A lone tryptophan sat on a strand at one side of an otherwise glutamate-rich site on the target, a Nudix hydrolase domain-containing protein from the Patescibacteria group. The binder facing it was a nanobody. Every structure and outcome here was computed, and none was measured at the bench.

Target: MQNETSAGGVIVAEKNHELHVLLLKDKNGKWTFPKGLIEIGEKREVTATREISEEVGLKNLKLIAPLAPATYLYRWEGKLKKKTVHYYLFKGKGTELPTPQTEEGILQVRWIPFSEAEKIIGYPQTNKKLLRETMELLLTRHVIPPPRL

Starting nanobody: QVQLQESGGGLVMTGGSLRLSCAVSGRRLRKFIVAWFRQAPGKEREFVSGMYWGGSNIYSADSVKDRFTISRDKTKNTVYLQMNSLKPEDTAVYYCAAVSSRDDSDFWNPKNANYWGQGTQVTVSS

Folding the sequences together gives this model.
């Protein structure tokens, strides 16, 4: 079975002294992360960076670490298929204004306060895990200061 | 702003062949699966065959996979559907569509198509 694989990014930045995450609203009205198909010969990290630039218009990105891949099972013509998305954590600049790739049906792109992200995130079984892994990794690696109490 | 225009439909005898073309224009075409759907009278629109514009993966419905071949010519910005061994049940309006690769785990669902062509009639007579 040929695996269909994509790569994408969770992008965090400090904005107004608060951690934010970049989310896009897809054509189903669900908030989620940028991602796209890995092209032949392209490394996963390169795909993630390229898809972020294409889908949400951000160019100021620093790769921090891989995140756990997301795996989706679906049926095609009665056969079980697997889709894998390899996510990477990036640090961006919160002052950079994102631009949605509307040709793909992306309705909005916004910096969302991280504290609010779990409440609005779509596809929660996968995306909440990504948000939680992101916070743990950022604190463990001291990429951001801990949240104020 | 992807635009799609089908051509090459017509009347053909059972067992015959026909080649459909879909001229594609627009920006960032590599982000899309270009797919053929068809709609027979009184039936819902159904997936026939599709391929990533930016890749080599091809998907075809089991009902046509041994008879229909999808291909693409990037220099002409055209996707083709070669239909061989045609049967009367292949009679339908054939539509070209563009589906964002973001929806590549459900590209066969016509509700996920971002853009549609106007369709071309294929009629297979006995």
């Amino acid at each position: 079975m040929q695996n269909e694989t994509s790569a994408g990014g969770v992008i965090v930045a400090e904005k107004n002294h608060e951690l934010h995450v970049l989310l896009l609203k897809d054509k189903n009205g669900k908030w989620t992360f940028p991602k796209g198909l890995i092209e032949i010969g392209e490394k996963r990290e390169v795909t993630a960076t390229r898809e972020i630039s294409e889908e949400v218009g951000l160019k100021n990105l620093k790769l921090i670490a891989p995140l756990a891949p997301a795996t989706y099972l679906y049926r095609w013509e009665g056969k079980l298929k697997k889709k894998t998305v390899h996510y990477y954590l990036f640090k961006g600049k919160g002052t950079e204004l994102p631009t949605p790739q509307t040709e793909e049906g992306i309705l909005q792109v916004r910096w969302i306060p991280f504290s609010e992200a779990e409440k609005i995130i779509g596809y929660p079984q996968t995306n909440k895990k990504l948000l939680r892994e992101t916070m743990e990794l950022l604190l463990t690696r001291h990429v951001i200061p801990p949240p104020r109490l | 702003q992807v635009q799609l225009q089908e051509s090459g439909g017509g009347l053909v005898m059972t067992g015959g062949s026909l080649r459909l073309s879909c001229a594609v224009s627009g920006r960032r075409l590599r982000k899309f699966i270009v797919a053929w759907f068809r709609q027979a009278p009184g039936k819902e629109r159904e997936f026939v065959s599709g391929m990533y514009w930016g890749g080599s993966n091809i998907y075809s419905a089991d009902s046509v996979k041994d008879r229909f071949t999808i291909s693409r010519d990037k220099t002409k910005n055209t996707v083709y559907l070669q239909m061989n061994s045609l049967k009367p049940e292949d009679t339908a309006v054939y539509y070209c569509a563009a589906v964002s690769s973001r929806d590549d785990s459900d590209f066969w669902n016509p509700k996920n198509a971002n853009y549609w062509g106007q369709g071309t009639q294929v009629t297979v007579s006995s």

Numbering runs sequentially along each chain, with no antibody scheme, and all edits are to the binder. In the starting design, which served as the first lead, CDR1 faced a cluster of target glutamates, CDR2 met the target's E4 and L37, and CDR3 reached its K27, K35, Y74 and W76.

The first candidate, Y59D+R102G+D104E, was predicted to diminish binding sharply. In CDR3, R102 had formed a salt bridge with the target's E55 and hydrogen bonds to its backbone at F33 and K35, a reach that glycine lacks. Y59 had hydrogen-bonded to target E4, and D104 had paired with target K83. The edited binder could not be placed reliably, so its new contacts were unknown.

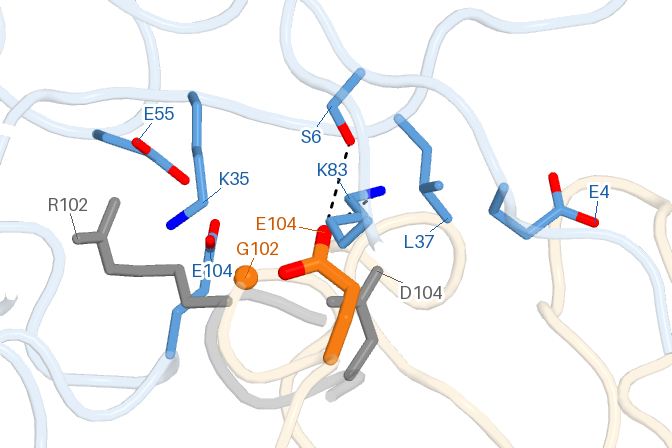
R102G+D104E near target K35, E55 and K83, with old side chains gray, new ones orange and target residues blue. Throughout, dashed lines are the polar contacts of just the one model drawn; only those that persist from model to model count as bonds in the text.

K31N+F32K+D104H was expected to reduce affinity. K31 in CDR1 had bridged to the target's E51, E54, E55 and E104, while F32 lay against target E103 and E104. No dependable complex emerged. Removing the charge at 31 was one plausible cause, though the other edits could have contributed.

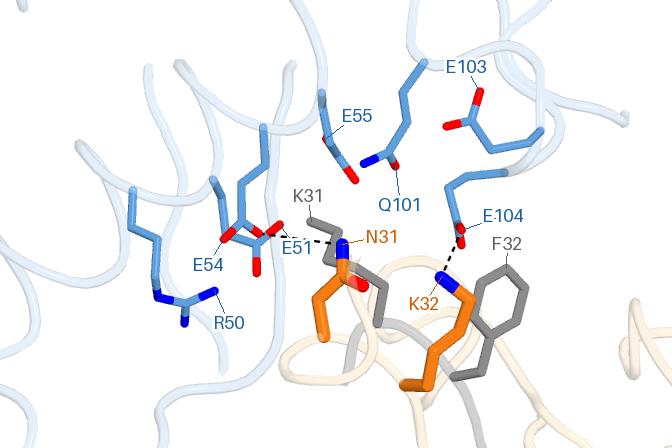
K31N+F32K beside target E51, E54, E55, E103 and E104.

W108Y left predicted binding essentially unchanged. Like the tryptophan, this CDR3 tyrosine rested on the target's Y74 and W76, and it added a hydrogen bond to the backbone of target R75. That bond may have offset the smaller ring. The starting design remained the current lead.

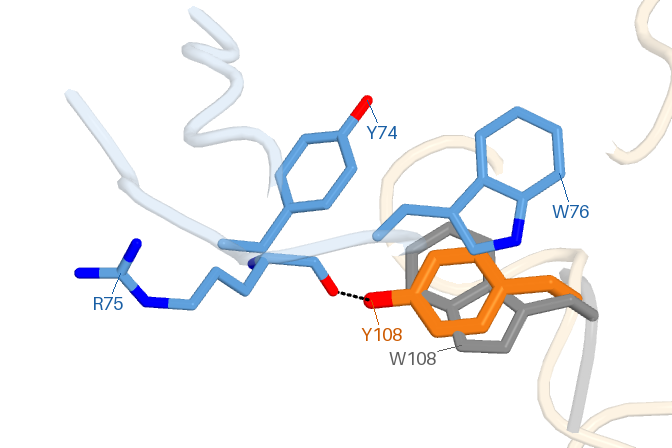
W108Y with target Y74, R75 and W76.

K31R+S105D+W108Y was predicted to boost binding and became the current lead. R31 kept the lysine's glutamate partners, using a broader charged group well suited to carboxylates. D105 still touched target Y74 and added a hydrogen bond to target Y72, while Y108 again bonded to the target backbone. Elsewhere, binder D62 gained a salt bridge to target K79. Since W108Y alone had been neutral, the gain probably involved the other edits or the combination.

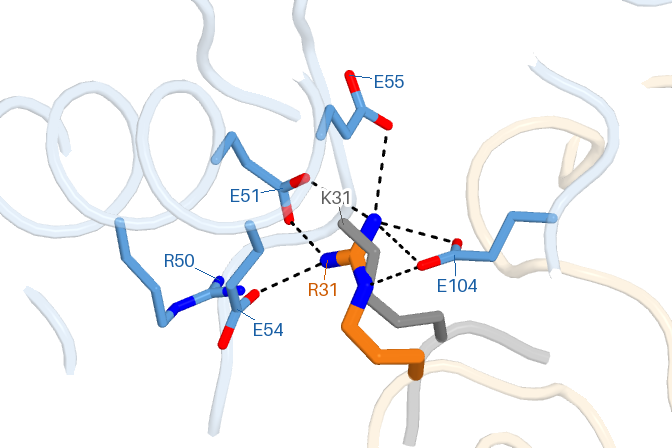
K31R among target R50, E51, E54, E55 and E104.

With R30S+R102N+D103N, affinity was expected to be greatly reduced. The candidate neutralized R30, which had paired with target E39 and E54, along with R102 and D103, partners of target E55 and K27 respectively. Short neutral side chains cannot replace those salt bridges, which may explain why the binder found no convincing position.

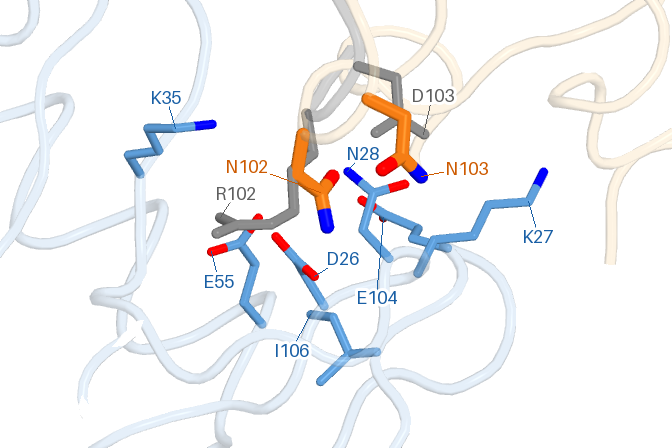
R102N+D103N near target K27, K35 and E55.

G55S+S100A+Y108G was predicted to diminish binding. Alanine lacked the hydroxyl through which S100 had bonded to target E104. G108 only grazed target W76 and lost the bond to the target backbone, while position 55 stayed peripheral. Either CDR3 loss could have mattered.

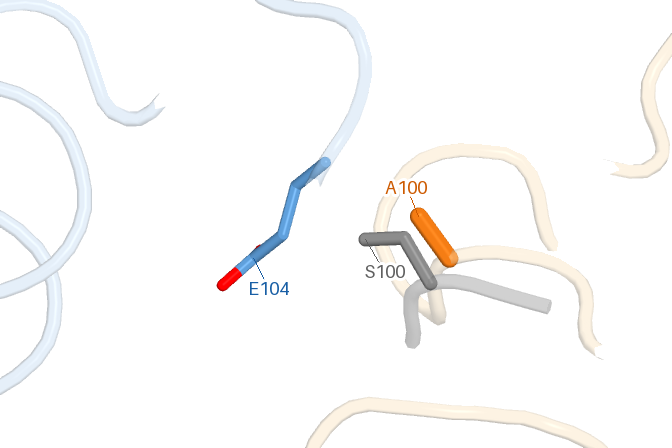
S100A next to target E104.

Y108F, on its own, was expected to reduce affinity. The ring still met target W76, but the hydrogen bond to target R75 vanished with the hydroxyl, and binder D62 lost its salt bridge. Tryptophan had matched tyrosine without that bond, so the position seemed to need either a larger ring or a smaller one with a polar anchor.

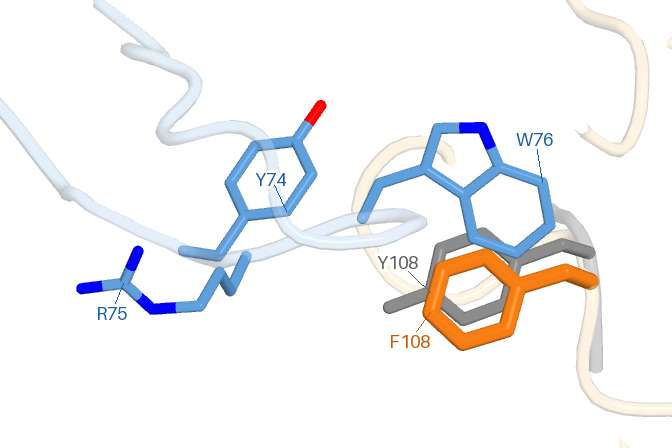
Y108F alongside target Y74, R75 and W76.

S100D+R102Y+D103S was predicted to diminish binding severely. The complex was too uncertain to read, but the old contacts suggested reasons. Aspartate would put a negative charge where S100 had bonded to the acidic target E104, and the other edits removed the partners of target E55 and K27.

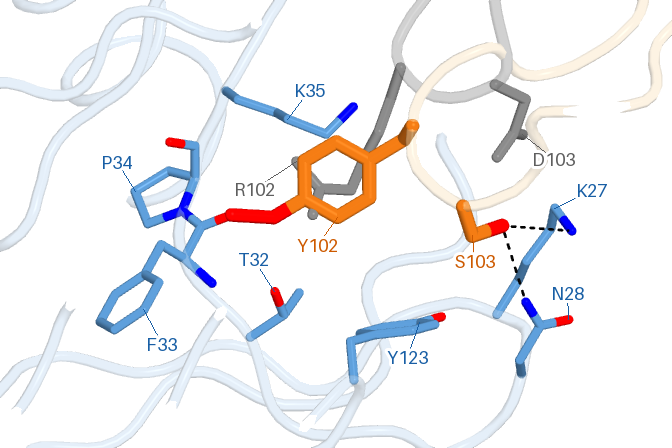
R102Y+D103S with target K27, F33 and K35.

For R30H+I58Q+Y108D, the expectation was reduced affinity. H30 managed a hydrogen bond to target E54 in place of arginine's salt bridges. D108 still touched target W76, but offered no ring and lost the backbone bond. Position 58 in CDR2 made no lasting contact before or after, so the other edits were likelier causes.

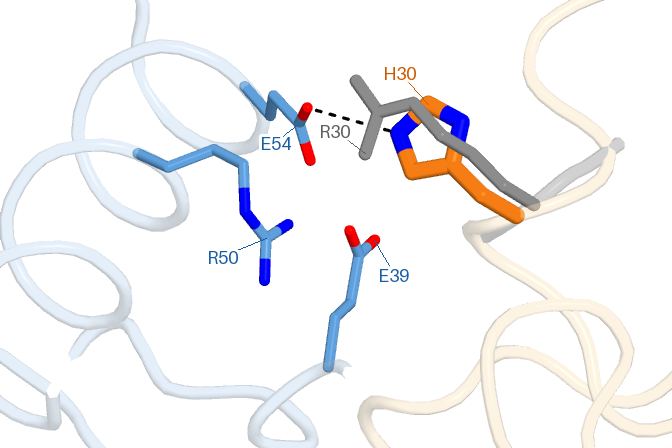
R30H facing target E39, R50 and E54.

R30S+V34I+D104F was predicted to diminish binding. S30 fell out of contact with the target's glutamates, and F104 traded the salt bridge to target K83 for packing against target E4. Position 34 stayed off the interface. Removing the aspartate's like charge near E4 apparently did not repay the lost charge pairs.

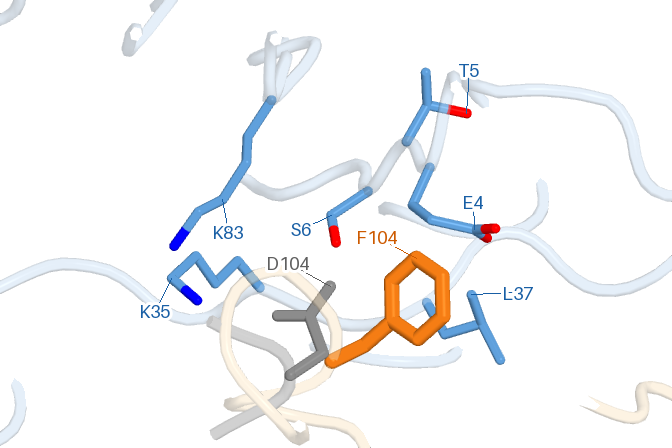
D104F near target E4, L37 and K83.

I58L+R102Y+D105G was expected to reduce affinity drastically, and it gave no trustworthy binding geometry. Tyrosine could not supply the charge that R102 had presented to target E55. Glycine also deleted the side chain that had met target Y72 and Y74, and both losses may have counted.

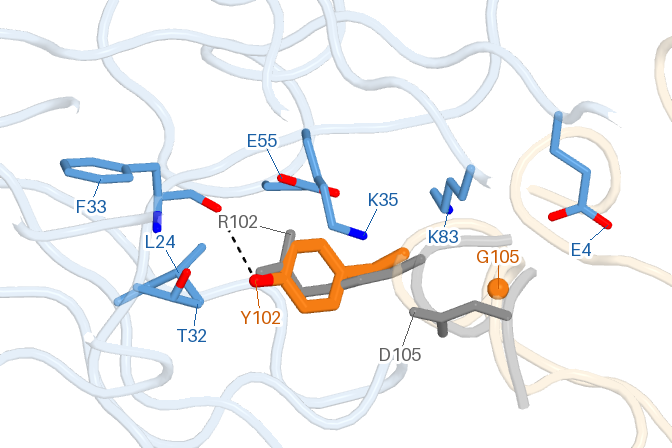
R102Y+D105G with target L24, K35, E55 and K83.

R28T+R31N+S100R was predicted to diminish binding by a wide margin. R28 had only brushed the target, whereas R31 had engaged its glutamate cluster and S100 its E104. An arginine at 100 evidently could not make up for the charges removed from CDR1, although no reliable structure showed why.

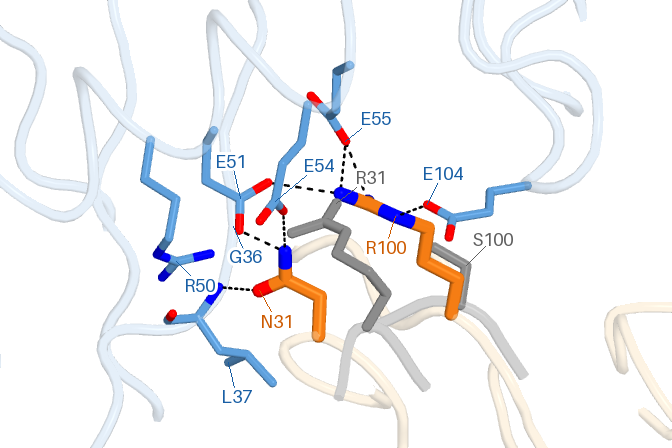
R31N+S100R beside target E51, E54, E55 and E104.

R31N alone was expected to reduce affinity steeply. This single edit was enough to leave the binder's placement unresolved. Asparagine is short and neutral, so it presumably could neither span the target's E51, E54, E55 and E104 nor balance their charge, as lysine and arginine both could.

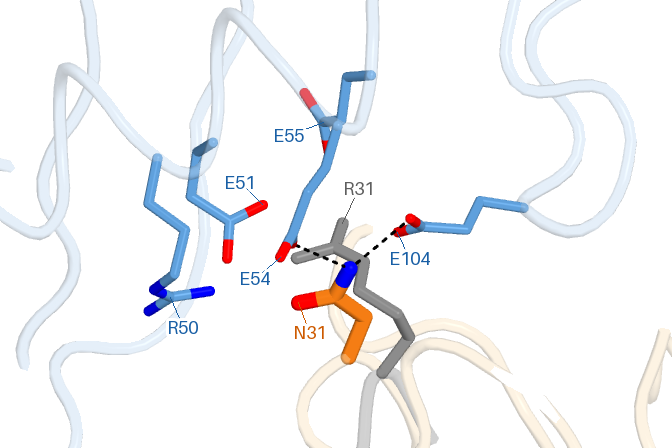
R31N amid target R50, E51, E54, E55 and E104.

D103N was predicted to diminish binding. The amide is nearly the same size as the acid, yet it lost the salt bridge to target K27 and scarcely reached that lysine. A side chain this small seemed to depend on charge to hold the contact.

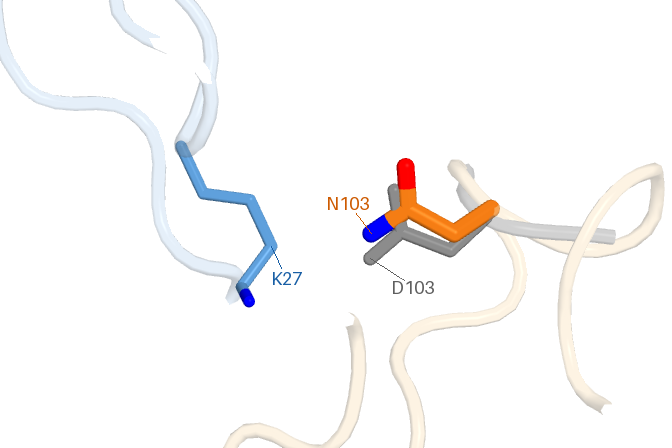
D103N opposite target K27.

I58T+R102L+N114F was expected to reduce affinity heavily, with no credible complex to inspect. N114 had rested on target E104. Leucine might have mimicked R102's packing on target L24, but not its side-chain hydrogen bonds or salt bridge. Every candidate replacing R102 had fared very poorly, which implicated the arginine, although it was never edited alone.

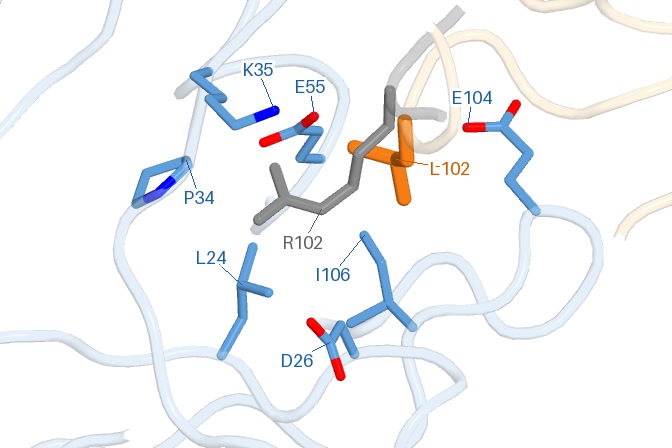
R102L near target L24, K35 and E55.

F32Y+D103Y+N114L was expected to enhance affinity, and all three edits entered the current lead. Y103 gave up the salt bridge but lay against target D26 and K27 and hydrogen-bonded to the latter's backbone, contacts that asparagine had not supplied. L114 touched target K27 as well as E104, while Y32 only skimmed the surface. The ring and the leucine may have suited the lysine's long hydrocarbon stem, but no edit could be credited separately.

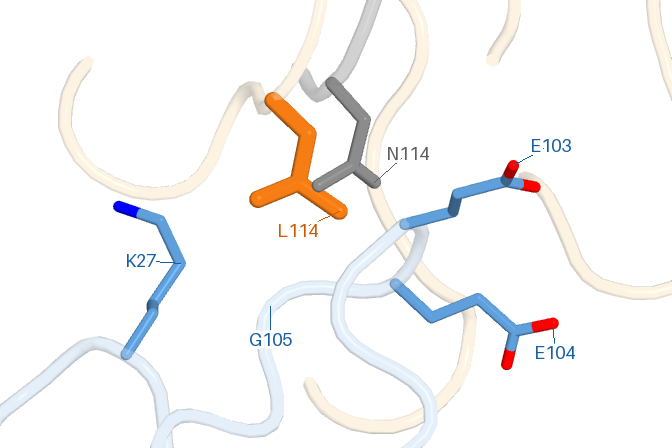
N114L with target K27, E103, E104 and G105.

I58T made no appreciable difference to expected affinity and was not kept. Neither isoleucine nor threonine held a steady contact with the target, consistent with a position that contributed little to the interface.

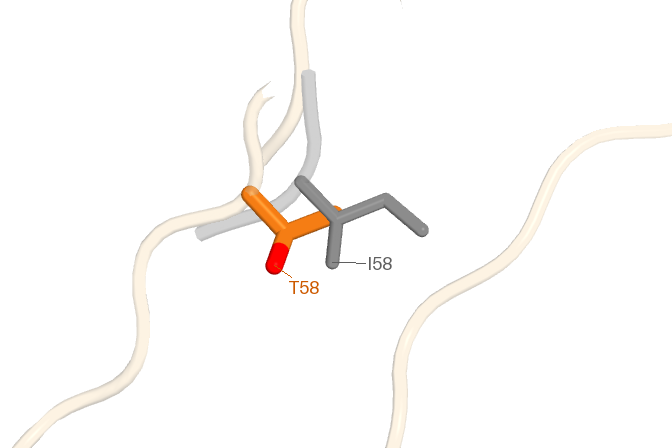
I58T, with no target residue close enough to draw.

D106G was predicted to boost binding and joined the current lead. Neither residue made a persistent target contact, so direct interactions did not explain the gain. Binder Y103 acquired a hydrogen bond to the backbone of target G105, while binder R31 lost its bridge to target E55. Glycine may have let CDR3 settle differently, or shedding a negative charge may have helped near an acidic site.

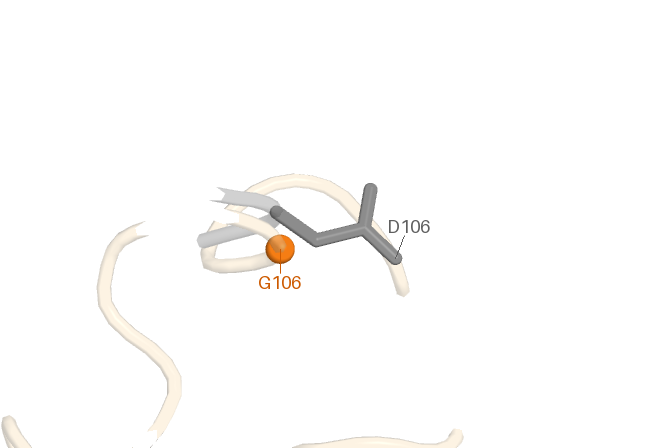
D106G, with no target residue within drawing range.

That candidate was the best overall. It carried K31R+F32Y+D103Y+S105D+D106G+W108Y+N114L, had a confidently modelled interface, and was expected to enhance affinity greatly over the start.

Final nanobody: QVQLQESGGGLVMTGGSLRLSCAVSGRRLRRYIVAWFRQAPGKEREFVSGMYWGGSNIYSADSVKDRFTISRDKTKNTVYLQMNSLKPEDTAVYYCAAVSSRYDDGFYNPKNALYWGQGTQVTVSS

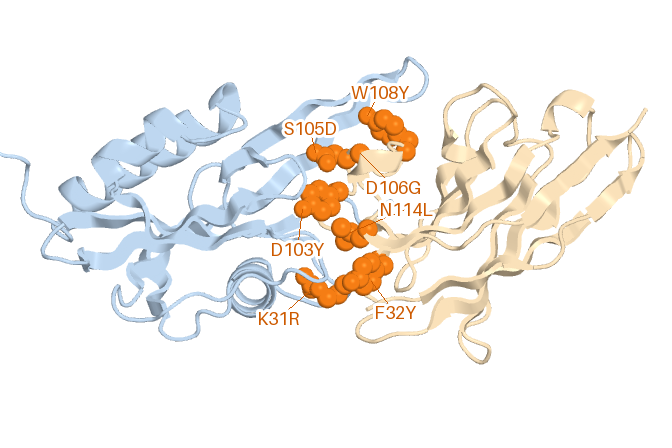
The whole final complex, with the target pale blue, the binder pale orange and side chains that differ from the start as orange spheres.

The predictions favored long, positive side chains facing the target's glutamates. The clearest case was arginine or lysine at binder position 31, with arginines at 102 and 30 supported by combined edits. Against target W76, they favored tyrosine or tryptophan at 108. Around target K27, aspartate at 103 beat asparagine, and tyrosine did better still in the company of L114 and Y32. Glycine was preferred to aspartate at 106, and the best design held aspartates at 104 and 105 near target K83, though their separate value was untested. The predictions argued against neutralizing the key arginines, stripping the hydroxyl or ring from Y108, and leaving target K27 with only a small neutral partner at 103.